Fitting a nanobody to an anti-sigma factor antagonist

A binding site that mixes greasy and polar groups poses a chemical problem: covering the greasy ones is favorable, but any polar group buried along with them gives up its bonds to water. This site on an anti-sigma factor antagonist from Spirochaetota was such a surface, mostly helical, with hydrophobic side chains lying among serines and charged residues.

Target sequence: MDNINIAKDVRPGCVLLTVTGAVSSYTYGEFESRVHGALKENHVVLDLSGVTAMSSSGLGVLISAYDEGLKYQRRLCILNPSESVRRAIELTGFSEMFTVIKSLDELD

Starting nanobody sequence: QLQLVESGGGLVQAGGSLRLSCTASGSTFSSGWFRQGPGKEREFVAYIFSGVGYIYYADSVKGRFTISRDNAKNTLYLQMNSLKSEDTAVYYCAAIKDDDVESQVWGKGTRVTVSS

Predicted complex (target, then binder):
Amino acid sequence: MDNINIAKDVRPGCVLLTVTGAVSSYTYGEFESRVHGALKENHVVLDLSGVTAMSSSGLGVLISAYDEGLKYQRRLCILNPSESVRRAIELTGFSEMFTVIKSLDELD
Amino acid sequence: QLQLVESGGGLVQAGGSLRLSCTASGSTFSSGWFRQGPGKEREFVAYIFSGVGYIYYADSVKGRFTISRDNAKNTLYLQMNSLKSEDTAVYYCAAIKDDDVESQVWGKGTRVTVSS
């Protein structure tokens, strides 16, 4: 059974979502709801360091959220993507699309 | 093993149209088109994410290109209208047969040349 945990931290100038577990065909709906919900509040930083698997459905959520952010002039940044996330983005050819950061300091 | 064959490339004048096809040896889940222009890195063009149902286009092709597929024929299409010289590239089909990105395979490409 795939599980996902998403912790929210409201910060000055952004919402940080920390995702742990698998983003799969069973969990992408919760991932979608939480990311799009956070974009309604502010710019969003996704800490994906704890993501154990990233499906094409999960990538679809990232792409949709990125595109939604552009429409409202809100940023979606990926913080410390796990190896699973990096590989998923690379294998599917989307590695140049996302802003990837190694620490929150890069946002200042 | 999933196999992909592109077709429909060729020489076309600027402002013209072409339709690319990509026939898969079996059913696919998510699939799309990428391209590599002369002296450039391969870049995203259009993609269908079957699980979530999103269709996404690169900004450079929005409004001019349309991706579609016919699941009965295991065929992905790219309708390219209002072609520009900067659309000159080898166009690659990519497909995932499951929701697992590790299953992605690539076609060998079809060349599109847009002359002014």

Every structure and every effect on binding described here came from computation, with nothing measured at the bench. Residues are numbered sequentially along each chain, without an antibody numbering scheme. All changes were made in the binder, and each trial was compared with the parent sequence, meaning the best design up to that point.

Trial 1 made the change G51R, at a glycine whose backbone hydrogen-bonded to target Tyr28. Predicted binding was essentially unchanged. The arginine lay against target Ser25, Tyr28 and Ser57 and hydrogen-bonded to Ser57, but the backbone bond disappeared, as did one from binder Ser30 to target Ser56. Gains and losses may have cancelled, and the glycine stayed.

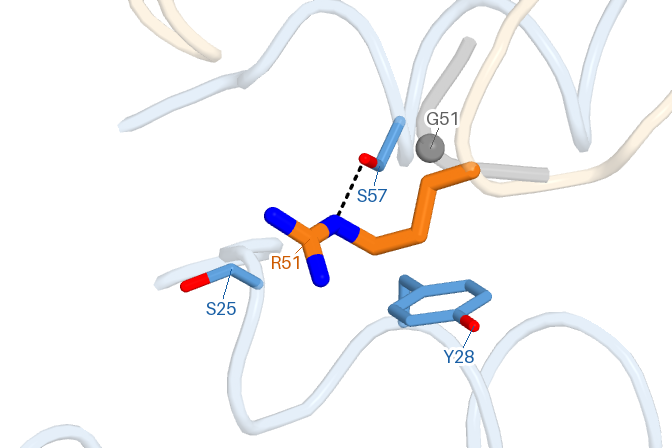
G51R beside target Ser25, Tyr28 and Ser57, with the old residue in gray, the new in orange and the target's residues in blue. Throughout, dashed lines are the polar contacts of just the one model drawn; some don't hold up in repeat predictions, and the text doesn't count them.

Trial 2 combined Y56G, D99Y and E102S. Binder Tyr56 had rested on target Ile63, Asp67 and Met97, binder Asp99 had hydrogen-bonded to target Ser56 and Ser57, and binder Glu102 had touched target Leu91 and formed a salt bridge with Arg87. Predicted binding was far weaker, and the variant could not be placed reliably on the target. Removing packing, hydrogen bonds and a charge pair together probably cost too much, though no single change could be blamed.

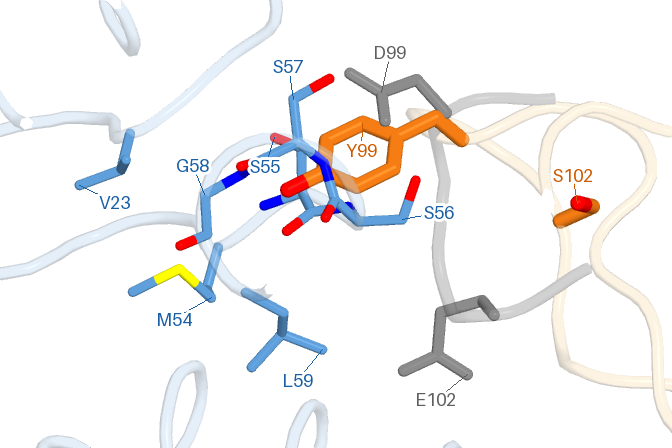
D99Y and E102S, overlaid on the parent's pose, near target Val23 and the stretch from Met54 to Leu59.

Trial 3 introduced F29R, S30D and Y47G. Binder Phe29 had grazed target Ser56 and Ser57, binder Ser30 had hydrogen-bonded to target Ser56, and binder Tyr47 had leaned on target Phe94. Predicted binding held about level, so none was kept. The new arginine bonded to target Ser57 and the aspartate to Ser56, while the glycine made no lasting contact. New polar interactions may have offset the loss of aromatic packing.

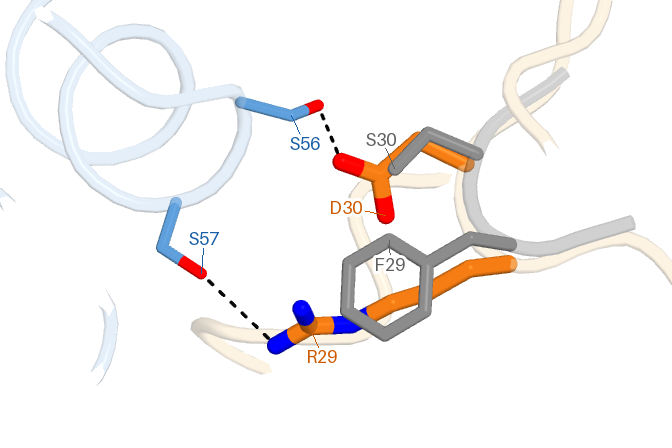
S30D and F29R with target Ser56 and Ser57.

Trial 4 tested V52I, at a valine that sat against target Tyr28, Ser57 and Gly60. Predicted binding was stronger, and the change entered the parent sequence. Isoleucine kept the contacts with target Tyr28 and Gly60 and reached Val61 in place of Ser57. A glycine leaves a hollow on a helix surface, and the extra carbon probably filled the space near target Gly60 more fully.

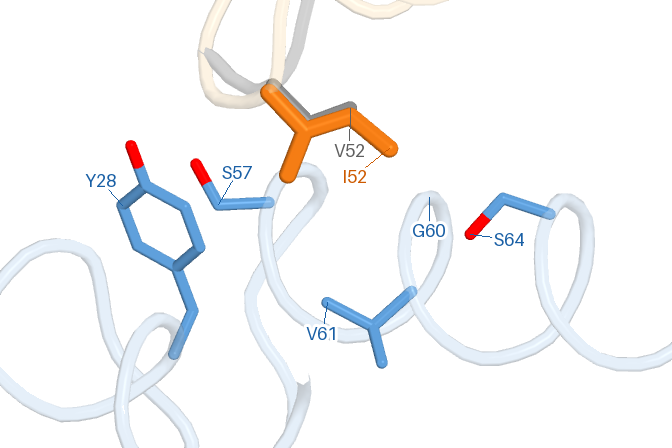
V52I among target Tyr28, Ser57, Gly60, Val61 and Ser64.

Trial 5 brought together F29G, I52V and D98N. Binder Ile52 had contacted target Tyr28, Gly60 and Val61, whereas binder Phe29 had only brushed the target's serines and binder Asp98 had no consistent partner. The result was weaker predicted binding. The valine touched only target Tyr28, and neither of the other new residues engaged the target. Given trial 4, the shorter side chain at position 52 was a likely contributor.

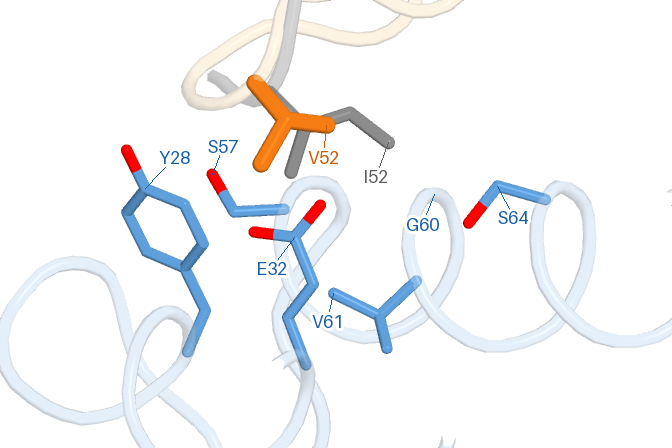
I52V with target Tyr28, Glu32, Ser57, Gly60, Val61 and Ser64.

Trial 6 made S30D alone, replacing the serine that hydrogen-bonded to target Ser56. This strengthened predicted binding, and the change was carried forward with V52I. Aspartate bonded to the same partner, perhaps more effectively because a carboxylate is a strong acceptor. Elsewhere, binder Tyr54 gained contact with target Asp67, although binder Asp99 lost a bond to target Ser56 and binder Glu41 approached the like charge of target Glu96. In trial 3, the accompanying changes or the different parent may have hidden the benefit.

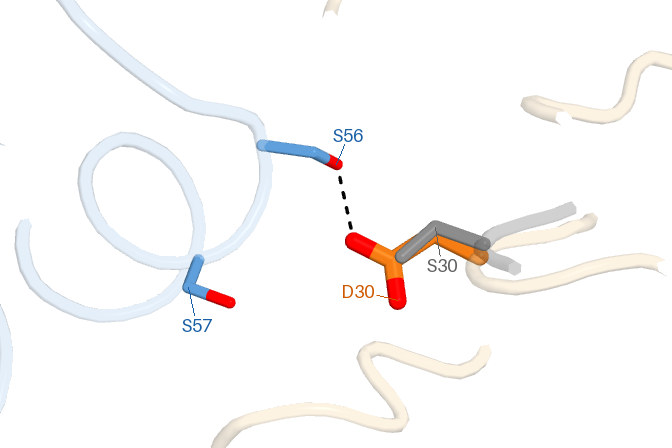
S30D next to target Ser56 and Ser57.

Trial 7 tried Q104L. The glutamine had hydrogen-bonded to the backbone of target Leu91 and rested on Thr92. There was no appreciable shift in predicted binding, and glutamine was retained. Leucine only skimmed those residues, and binder Phe34 lost contact with target Phe94. The missing hydrogen bond had apparently been worth little, as can happen when water serves equally well as a partner.

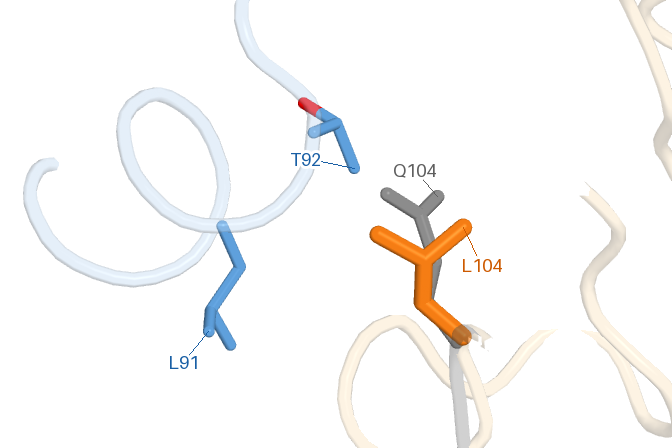
Q104L beside target Leu91 and Thr92.

Trial 8 made Q104I at the same glutamine, still in contact with target Leu91 and Thr92. Predicted binding again stayed about the same, leaving the parent sequence as it was. Isoleucine settled against both residues, suggesting that nonpolar contact could stand in for the hydrogen bond.

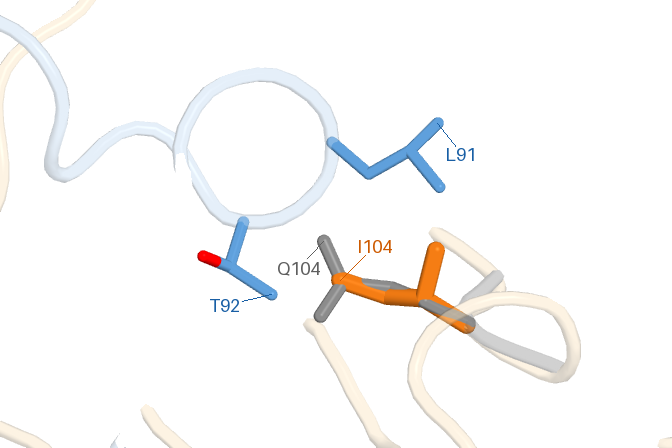
Q104I beside target Leu91 and Thr92.

Trial 9 combined D30F, Y47L and D99I. Binder Asp30 had bonded to target Ser56, binder Tyr47 had touched target Phe94, and binder Asp99 had bonded to target Ser56 and Ser57. Predicted binding became much weaker, and no trustworthy model of the complex emerged. Hydrocarbon side chains cannot replace carboxylates as partners for serine hydroxyls, which was a plausible cause, but the individual effects could not be separated.

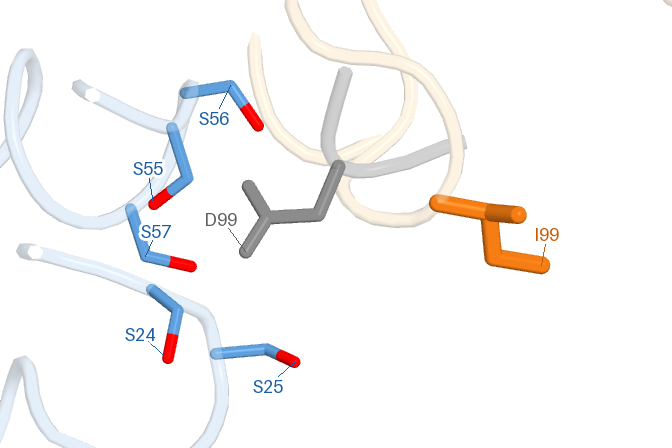
D99I with target Ser24, Ser25, Ser55, Ser56 and Ser57.

Trial 10 introduced Y56I, I96V and Q104L. Binder Tyr56 had covered target Ile63, Asp67 and Met97, binder Ile96 had pressed on target Ser56, and binder Gln104 had engaged target Leu91 and Thr92. Predicted binding came out stronger, and all three joined the parent sequence. Binder Ile56 still met target Ile63 and Asp67, while binder Phe44 took up target Met97. The valine only grazed target Ser56, and the leucine lay on target Leu91 and Thr92. Binder Phe34 also gained contact with target Thr92, and binder Ile52 with target Ser57. Smaller side chains may have let the surfaces settle together, but no one change earned the credit, and Q104L alone had been neutral.

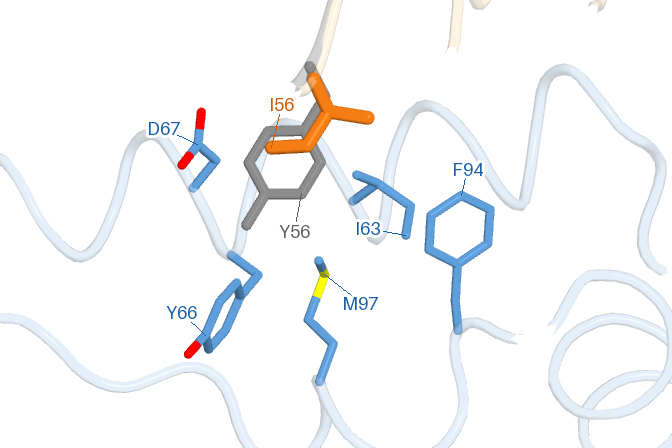
Y56I among target Ile63, Tyr66, Asp67, Phe94 and Met97.

Trial 11 tested Y54N. This tyrosine had stretched across target Ser64, Asp67 and Glu68, hydrogen-bonding to both acids. Far weaker predicted binding followed. Asparagine made only glancing contact with target Ser64, and the binder's neighboring Ile52 and Ile56 each lost some packing. Although it can donate hydrogen bonds, asparagine was probably too short to reach the acids or replace the ring's broad surface.

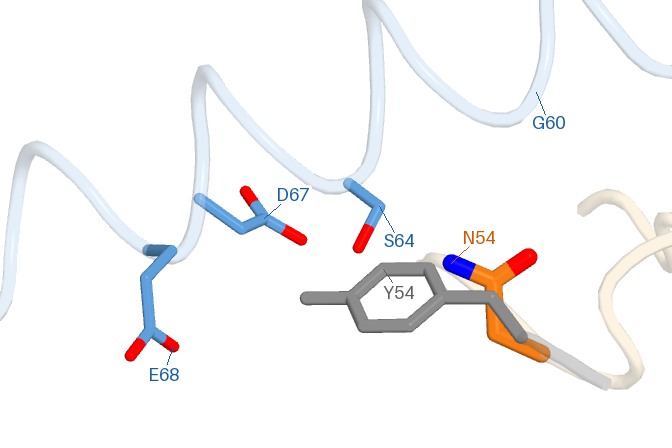
Y54N with target Gly60, Ser64, Asp67 and Glu68.

Trial 12 made I52T, where the isoleucine had nestled among target Tyr28, Ser57, Gly60 and Val61. Predicted binding was much weaker. Threonine retained only the contact with target Tyr28. It branches as isoleucine does, but is shorter and carries a hydroxyl, so it likely underfilled a largely nonpolar hollow and offered the less suitable chemistry.

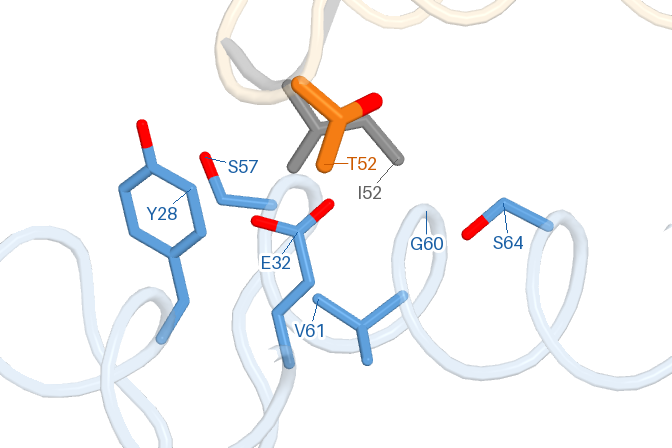
I52T among target Tyr28, Glu32, Ser57, Gly60, Val61 and Ser64.

Trial 13 grouped D30S, I56Y and V96Q. Binder Asp30 had bonded to target Ser56, which binder Val96 lightly touched, and binder Ile56 had rested on target Ile63 and Asp67. Predicted binding weakened sharply. Yet both the serine and the glutamine hydrogen-bonded to target Ser56, and the tyrosine additionally reached target Phe94 and Met97. Meanwhile, binder Phe34 and Phe44 lost their respective contacts with those two residues, and binder Gly51 lost its bond to target Tyr28. Bulkier side chains may have displaced their neighbors, compounding the reversal of trial 6.

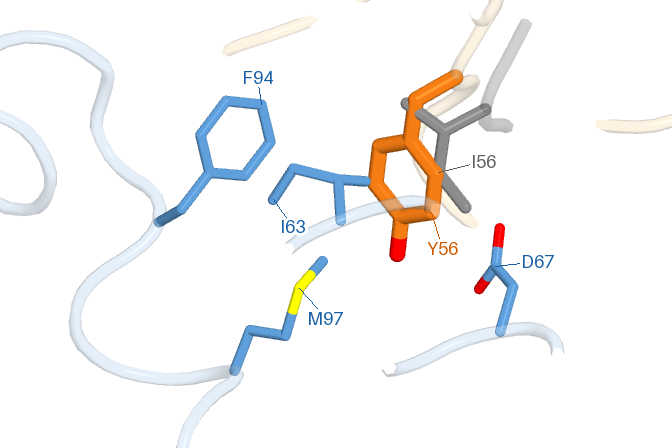
I56Y with target Ile63, Asp67, Phe94 and Met97.

Trial 14 tried I52L, exchanging the isoleucine against target Tyr28, Ser57, Gly60 and Val61 for its isomer. Predicted binding was weaker. Leucine touched the same residues, so its own contacts did not explain the result. Binder Phe49 did lose touch with target Leu59, hinting that the different branching disturbed the fit nearby.

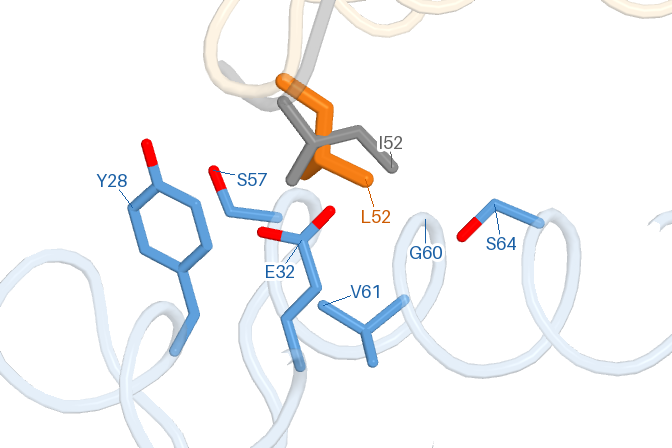
I52L among target Tyr28, Glu32, Ser57, Gly60, Val61 and Ser64.

Trial 15 made D99L. In this parent, the aspartate hydrogen-bonded to the side chains of target Ser55 and Ser57 and the backbones of Ser25 and Ser57, while its own backbone bonded to that of target Ser56. The change left predicted binding far weaker. Leucine kept the bond between backbones and touched target Ser25, but the side-chain network vanished. Here the position was tested alone, and the carboxylate appeared to matter because it satisfied a cluster of hydrogen-bond donors.

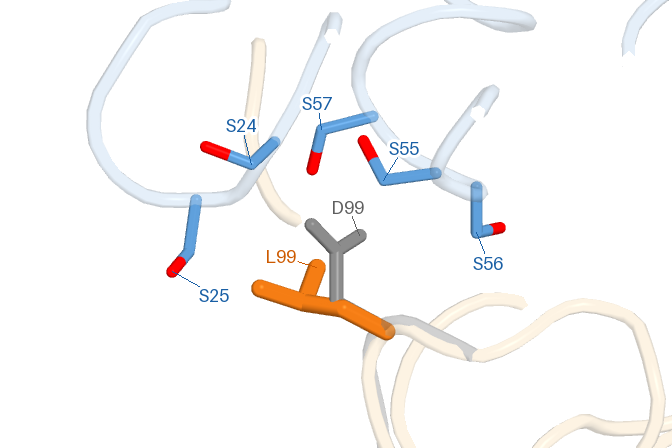
D99L beside target Ser24, Ser25, Ser55, Ser56 and Ser57.

Trial 16 combined F29G, Y54F and I56Y. Binder Phe29 had brushed target Ser57, binder Tyr54 had lain on target Ser64 and bonded to Asp67 and Glu68, and binder Ile56 had contacted target Ile63 and Asp67. Together they gave weaker predicted binding. The glycine found no steady partner, and the phenylalanine lay on target Ile63, Ser64 and Asp67 without hydrogen bonds. The new tyrosine reached target Met97 as binder Phe44 lost it, and the salt bridge from binder Lys62 to target Asp67 broke. Losing polar partners for the target's acids probably contributed, although the changes were not isolated.

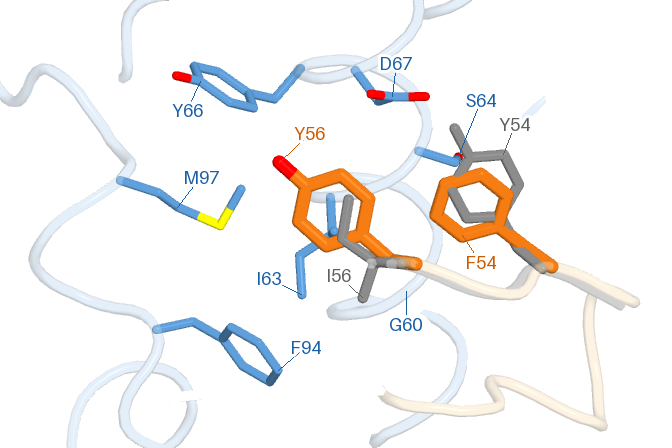
Y54F and I56Y with target Ile63, Ser64, Tyr66, Asp67, Phe94 and Met97.

Trial 17 introduced F29Y, S50E and L104I. Binder Phe29 had grazed target Ser57, binder Ser50 had no regular partner, and binder Leu104 had rested on target Leu91 and Thr92. Predicted binding was about the same, and the parent sequence stood. The tyrosine hydrogen-bonded to target Ser57, the glutamate made no lasting contact, and the isoleucine kept leucine's partners. These positions seemed fairly tolerant.

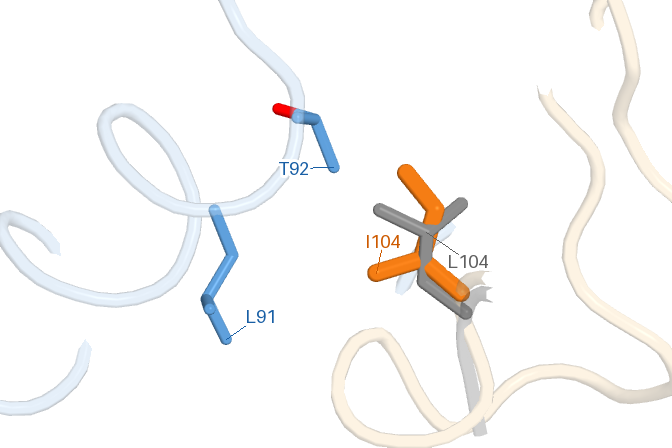
L104I next to target Leu91 and Thr92.

The best design overall came from trial 10. It carried S30D, V52I, Y56I, I96V and Q104L, its interface was modelled with confidence, and its predicted binding was far stronger than that of the starting nanobody.

Final sequence: QLQLVESGGGLVQAGGSLRLSCTASGSTFDSGWFRQGPGKEREFVAYIFSGIGYIIYADSVKGRFTISRDNAKNTLYLQMNSLKSEDTAVYYCAAVKDDDVESLVWGKGTRVTVSS

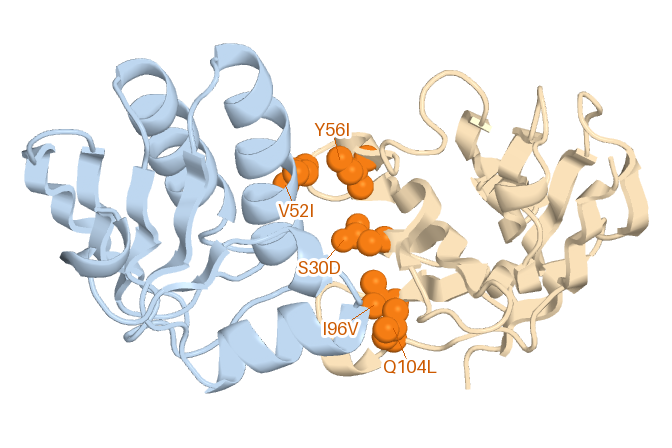
The whole final complex, with the target in pale blue, the binder in pale orange and the side chains that differ from the start as orange spheres.

The predictions favored a binder that matched each part of the site with its own chemistry. The target's serine cluster called for carboxylates, at binder position 99 above all and also at 30. The hollow around target Tyr28, Gly60 and Val61 preferred isoleucine at binder position 52 over valine, leucine and especially threonine. Target Asp67 and Glu68 suited binder Tyr54, with its long ring and terminal hydroxyl.

Around these, binder Phe34, Phe44, Tyr47 and Phe49 covered the hydrophobic patch at target Phe94, while binder Lys62 and Glu102 paired with target Asp67 and Arg87, though none of these was tested alone. Aliphatic residues at binder positions 56, 96 and 104 were favored as a set, with some freedom at 104. The predictions argued against hydrophobic replacements for binder Asp99, a short side chain at 54, a small polar one at 52, and added bulk that gained contacts at its neighbors' expense.